Shaping a nanobody against a VapC family toxin

A tyrosine on a helix, with leucines and phenylalanines for company and acidic residues nearby, marks this site on the type II toxin-antitoxin system VapC family toxin of Saccharibacillus brassicae. All structures and binding outcomes here are computed predictions, and none comes from an experiment.

The target sequence: MGRNFIFGRSGILIRPYQKDAGGVGLNYLFDTNAAIELSKVYKEPYENEVQSLFGKLLVQGSLVFYSVITQAEFLSGKSKVNNIDFVNYFELEEAEEFLSVTPIIAKTAGNLRDKLSTMDQPIKIKMPDALILATAITHDLVLVTADADFRFSKILGVETFIFKPAAGIEGI

The starting nanobody: EVQLVESGGGLVQAGESLRLSCAASGSISSNAPAGWYRQPPGKQREGVAAIKIDVPKGYAESVKGRFAISKANAKNTVYLQMNSLRPEDTAVYYCKVYQNGQDYWGQGTQVTVSS

In silico complex, binder last:
């Protein structure tokens, strides 16, 4: 499956960040578990794998996006998040990095979920995951996820960065 | 429109510290990515440190553990604390803010570290 830039009915196409000649200008979609990892607070200089990736991306000018699905899922657990600035950040209504579920994304999610369920070795994914994956496809983003089962996304032409959540370092 | 002014540069000896400040003249969103970049003599500009919200932050590998970036949103100011300076940290340091699809750059401040 190839990736495309799609002009939706809203008329806005989001282009990935592009670097000068000689560089790779990849942009990223962080899923809910990635957002949770990013929100964790530790004593410096310790950082988890997602924070390390995010810092590298920030320095090189790559953009990080989230689906509004991730926004909703993160906020549903906000009482457990010990990082008020990050919670306030996820409360924003108009930040351009929170990508809407457009009709094109919704149709893509439904169609890919149907396609995966009818394969010789069926893959079942929940609708929120299908919407996040469809967002990555539509916007040509590298998906950052803790779910190693997303390796199947390569058959859909989606690059993934799979991380392991940090264990036992909470509340610092 | 946002105008950025860097300050705090100067000549110091290896092992000393400096604190760079980047004051913005316009409104900066609290979630706008901001960063410090440097151009060593005869080299291309390179990223040093970046911040979007207070946690997490990003650093170039060569400055991790020595430099610390921070924001004071109430003051529209971005800081770079530079500790344990080395001669290879000698460069013009630029502040950048990304907002509304555009990069805004300061004019730069010279940091020179003598051995």
């Amino acid at each position: 499956m190839g990736r495309n830039f799609i002009f939706g009915r809203s008329g806005i196409l989001i282009r990935p960040y592009q670097k000068d000649a000689g560089g790779v200008g990849l942009n990223y979609l962080f899923d809910t578990n990635a957002a949770i990892e990013l929100s964790k607070v530790y004593k410096e200089p310790y950082e988890n794998e997602v924070q390390s990736l995010f810092g590298k991306l920030l320095v090189q000018g790559s953009l990080v996006f989230y689906s509004v699905i991730t926004q909703a899922e993160f906020l549903s657990g906000k009482s457990k998040v010990n990082n008020i600035d990050f919670v306030n950040y996820f409360e924003l209504e108009e930040a351009e990095e929170f990508l809407s579920v457009t009709p094109i994304i919704a149709k893509t999610a439904g169609n890919l979920r149907d396609k995966l369920s009818t394969m010789d070795q069926p893959i079942k994914i929940k609708m929120p995951d299908a919407l996040i994956l469809a967002t990555a496809i539509t916007h040509d983003l590298v998906l950052v996820t803790a779910d190693a089962d997303f390796r199947f996304s390569k058959i859909l032409g989606v690059e993934t960065f799979i991380f392991k959540p940090a264990a036992g370092i909470e509340g610092i | 429109e946002v105008q950025l002014v860097e300050s705090g540069g100067g000549l110091v000896q290896a092992g000393e510290s400096l604190r760079l400040s980047c004051a913005a003249s316009g409104s900066i969103s609290s979630n706008a990515p901001a960063g410090w970049y440097r151009q060593p003599p005869g080299k291309q500009r390179e990223g040093v440190a970046a911040i979007k919200i207070d946690v997490p932050k990003g650093y170039a590998e060569s400055v991790k553990g020595r430099f610390a970036i921070s924001k004071a949103n109430a003051k529209n100011t971005v800081y770079l604390q530079m500790n344990s300076l080395r001669p290879e940290d000698t460069a013009v340091y630029y502040c950048k803010v990304y907002q509304n699809g555009q990069d805004y750059w300061g004019q730069g401040t010279q940091v020179t570290v003598s051995s």

Residues are numbered sequentially along each chain, not by an antibody scheme. At the start, nanobody K52 in CDR2 lies against target F54, L58 and that tyrosine, Y89, and forms a salt bridge with target E97. Each step makes replacements in the parent sequence, the best nanobody so far, and is judged against it.

What does N31I/K52I do? It scores below the parent sequence and is dropped. Nanobody N31 in CDR1 rests on target Y89 and L92, but the variant cannot be placed reliably, so its contacts are unknown. Isoleucine cannot keep the lysine's salt bridge to target E97, a plausible cost, though either replacement could be responsible.

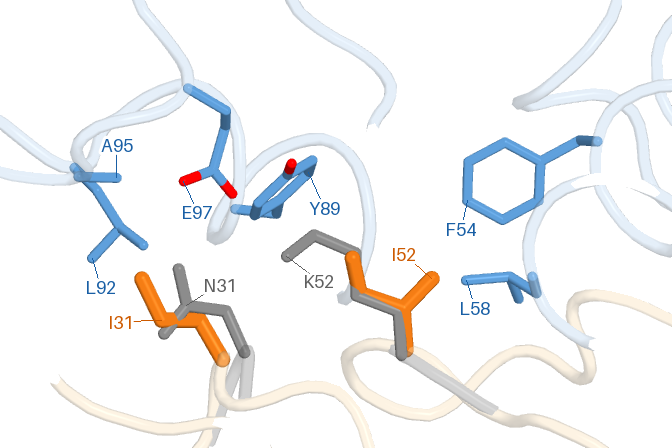
N31I/K52I is laid onto the earlier pose near target F54, L58, Y89, L92 and E97, with old side chains gray, new ones orange and target residues blue. These views use one predicted model apiece and draw its polar contacts as dashes; a bond that most other predictions lack is treated as absent in the text.

How does N31S/Y59Q fare? The pair is expected to reduce affinity. Serine offers less surface to target Y89 and L92, while glutamine removes a CDR2 ring that grazes target G55 and V59. With no dependable model of the complex, the cause stays open.

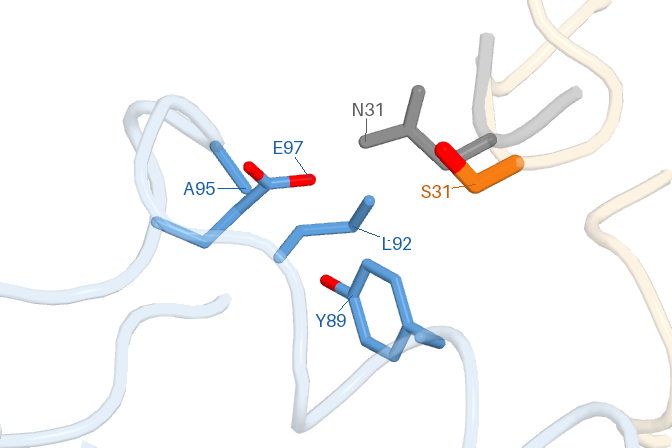
N31S is shown with target Y89, L92, A95 and E97.

What follows from K57R/G101N? The variant scores level with the parent sequence, which is retained. In CDR2, lysine brushes target E44 and G55, and arginine only the latter. In CDR3, asparagine adds target L13 and I14 to a faint contact with E96. All these contacts seem too light to matter.

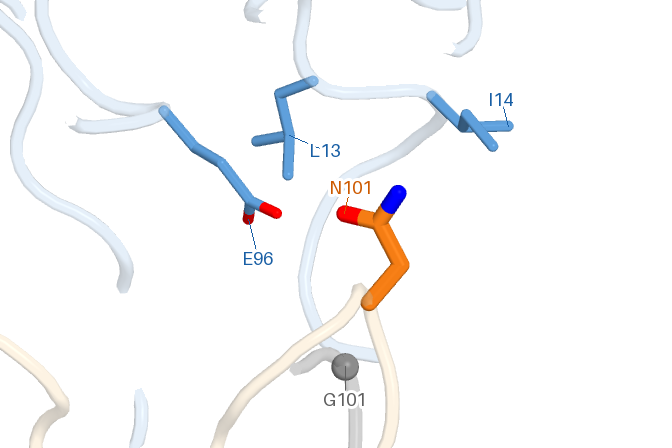
G101N is shown with target L13, I14 and E96.

Where does G58T/Y59W land? It scores below the parent sequence. Both CDR2 positions skim target G55 and V59, and the glycine also approaches target L58. Added bulk might disturb this approach, but no reliable binding arrangement emerges, and this step cannot separate the replacements.

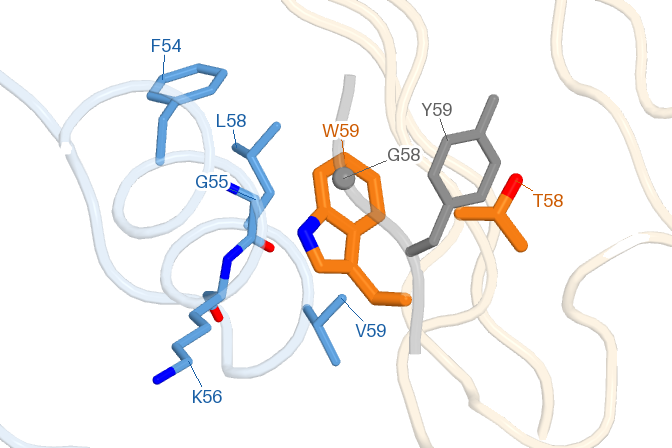
G58T/Y59W appears beside target G55, L58 and V59.

What is the effect of A50W? It is computed to be unfavorable. This CDR2 alanine already sits against target L58 and V59, so there is probably no room for an indole ring, although the variant gives no trustworthy structure to confirm it.

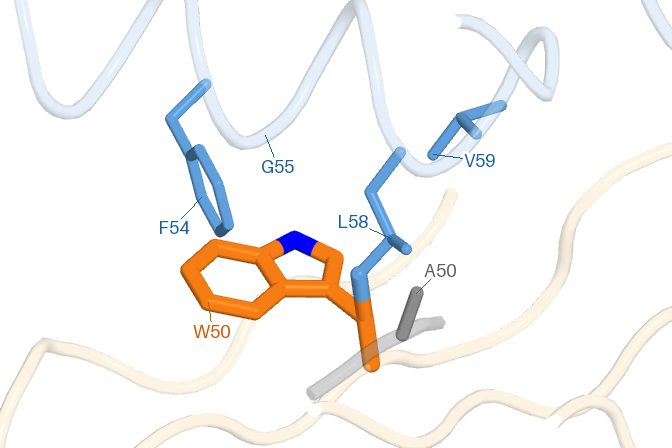
A50W is drawn with target F54, G55, L58 and V59.

How does K57T/N100R compare? It is expected to enhance affinity and becomes the parent sequence. Threonine keeps only a light touch on target G55, while the CDR3 arginine just reaches target E96, where asparagine had no stable partner. Elsewhere, framework Y37 gains a hydrogen bond to the backbone of target V59, nanobody D54 and V55 meet target D85 and F54 respectively, and nanobody I53 leaves target F86 and Y89. A positive charge near a glutamate may help, as may the resettling, but neither replacement can be credited alone.

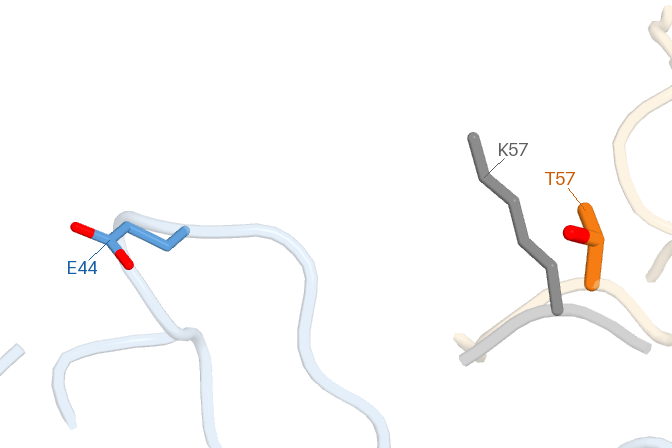
K57T is shown with target E44.

What happens with P33I? The variant scores far above the parent sequence and takes its place. The CDR1 proline hardly reaches target L58, whereas isoleucine packs against it. Nanobody N31 gains a hydrogen bond to target E97, while framework Y37 loses its bond to target V59. Better burial of the leucine is the likely benefit, perhaps helped by freeing the backbone from proline's ring.

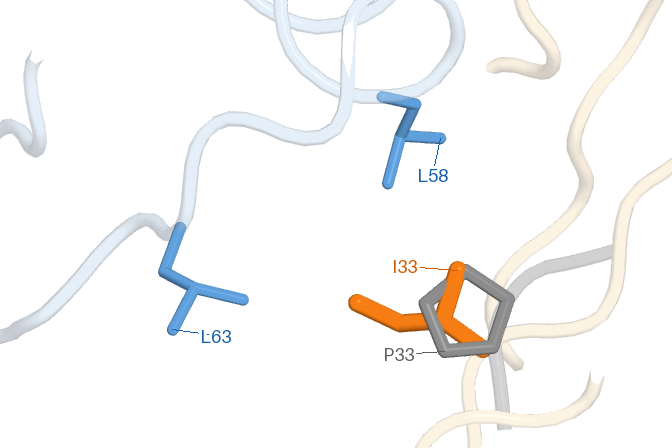
P33I appears with target L58 and L63.

What does G58T do by itself? It is computed to be strongly unfavorable. The glycine lies just within reach of target G55, L58 and V59, and with threonine the nanobody finds no convincing placement. A branched side chain may crowd this helix or restrict a backbone shape that glycine allows.

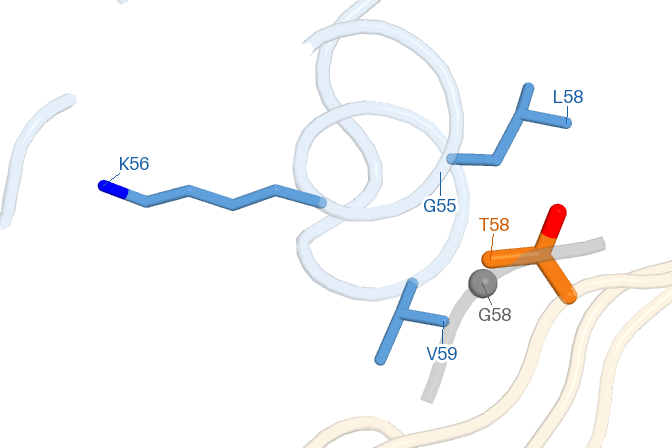
G58T is drawn with target G55, K56, L58 and V59.

And G101M? Predicted affinity is essentially unchanged, so glycine stays. Methionine turns a glancing contact with target E96 into packing and a backbone hydrogen bond, and nanobody I53 regains target Y89. These added contacts do not explain the flat result.

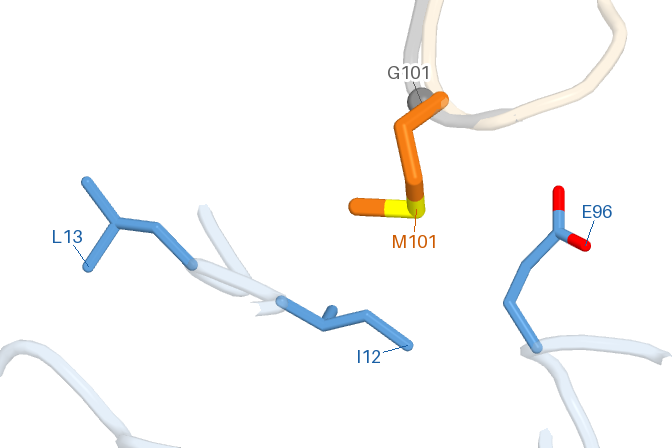
G101M is shown with target I12, L13 and E96.

What comes of D54G/Y59W/D103E? The set is computed to be favorable, and all three are carried forward. Nanobody D54 holds a negative charge close to target D85; glycine removes it and makes a backbone hydrogen bond to target N83. Tryptophan grazes target G55 and V59 as tyrosine did, and the CDR3 glutamate gives up a faint contact with target F5. Nanobody Y37 recovers its bond and I53 meets target D85, while nanobody N31, P56 and R100 lose links to target E97, L38 and E96 respectively. Relief of charge repulsion is an appealing explanation, but it is not tested alone.

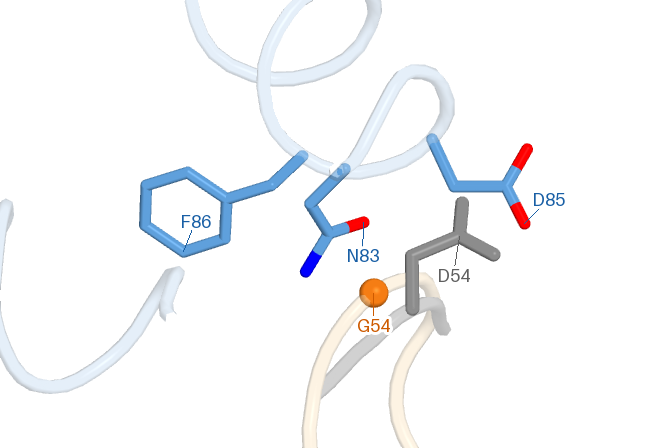
D54G appears with target N83, D85 and F86.

How does S30F/I53L perform? It is expected to reduce affinity sharply and is discarded. In CDR1, phenylalanine covers target N88, Y89 and L92, where serine had no lasting contact. In CDR2, leucine keeps target D85 and adds F86, Y89 and a backbone hydrogen bond to N83. Yet the nanobody shifts: its K52 leaves target L58, its N31 leaves target L92, and its Y37 bond breaks. The new contacts may come at the expense of better ones, with either replacement a possible cause.

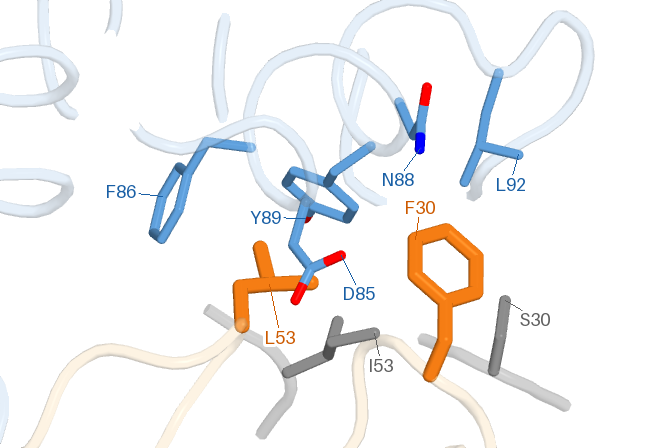
S30F/I53L is drawn with target D85, F86, N88, Y89 and L92.

What does G58T do in the present parent sequence, beside nanobody W59? It scores far below that sequence. This time the threonine can be placed, pressing on target G55, L58 and V59 and hydrogen bonding to the backbone of target G55, but nanobody K52 loses target L58. Filling the space left by glycine may unseat more valuable packing.

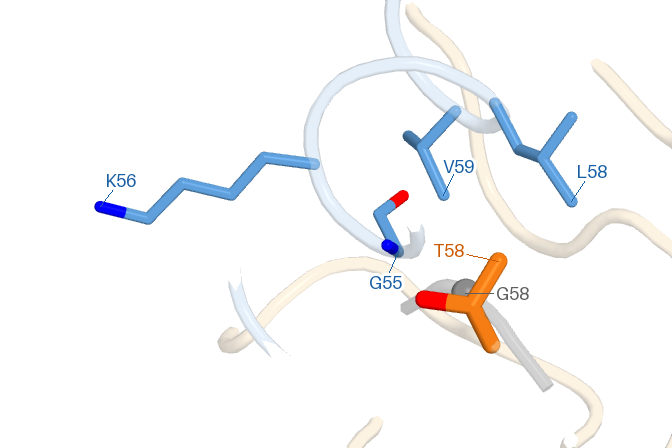
G58T appears beside target G55, K56, L58 and V59.

What about S30F/G101N? This pair is expected to enhance affinity and joins the parent sequence. Phenylalanine again lies over target N88, Y89 and L92. Asparagine both packs against and hydrogen bonds to target E96, where the parent's glycine offers only a backbone bond. Nanobody N31 regains target E97, nanobody I53 regains target Y89, and framework R45 forms a salt bridge with target D20. Since G101N was part of a neutral pair earlier, a ring covering nonpolar surface is the likelier contributor, though no step isolates it.

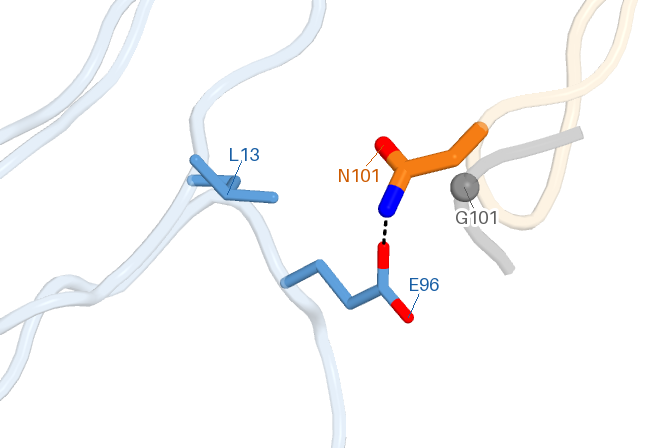
G101N is drawn with target L13 and E96.

How does I53L fare alone? A large reduction in affinity is expected, and isoleucine stays. Leucine keeps target Y89 but trades target D85 for F86. Nanobody R45, G54 and V55 lose their contacts with target D20, N83 and L38 respectively. The two side chains are isomers, so the position of the branch probably matters to how CDR2 sits. This also points to leucine as the liability in S30F/I53L.

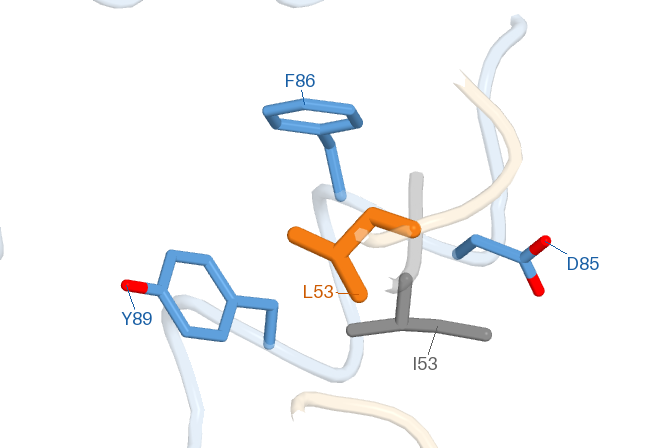
I53L is shown with target D85, F86 and Y89.

What results from F30L/I53L/K96A? The combination is computed to be highly unfavorable, and the parent sequence stands. Nanobody L30 reaches the same residues as phenylalanine, nanobody L53 again trades target D85 for F86 while making a backbone bond to target N83, and alanine in CDR3 drops light contacts with target Y17 and G61. The nanobody adopts a different orientation. I53L is the natural suspect, but the other replacements may contribute.

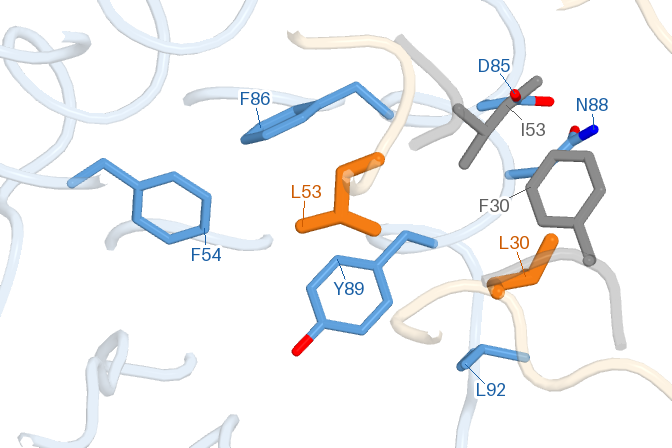
F30L/I53L appears with target D85, F86, N88, Y89 and L92.

The best design carries S30F/P33I/D54G/K57T/Y59W/N100R/G101N/D103E. It scores far above the start, and its interface is modelled with confidence.

Its sequence: EVQLVESGGGLVQAGESLRLSCAASGSISFNAIAGWYRQPPGKQREGVAAIKIGVPTGWAESVKGRFAISKANAKNTVYLQMNSLRPEDTAVYYCKVYQRNQEYWGQGTQVTVSS

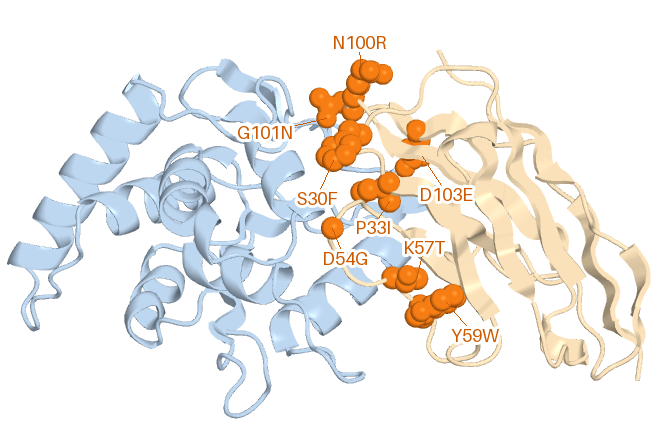
The whole final complex shows the target in pale blue and the nanobody in pale orange, with side chains that differ from the start as orange spheres.

The predictions favor a binder that covers the target's nonpolar helical surfaces with closely fitting side chains. Nanobody I33 against target L58 has the clearest support, joined there by a small A50 and the long aliphatic stem of K52. Nanobody F30, N31 and I53 gather around target Y89, and nanobody V55 meets target L38, F54 and F86. At the acidic rim, the favored design offers polar or positive partners: its N31 and K52 for target E97, its N101 for target E96 and its R45 for target D20, with an uncharged G54 near target D85.

The predictions disfavor tryptophan at nanobody position 50, threonine in place of its G58, leucine in place of its I53, and the joint replacement of its N31 and K52 with isoleucine. Extra contacts alone are not enough: they appear to pay only when CDR2 keeps its fit against the target.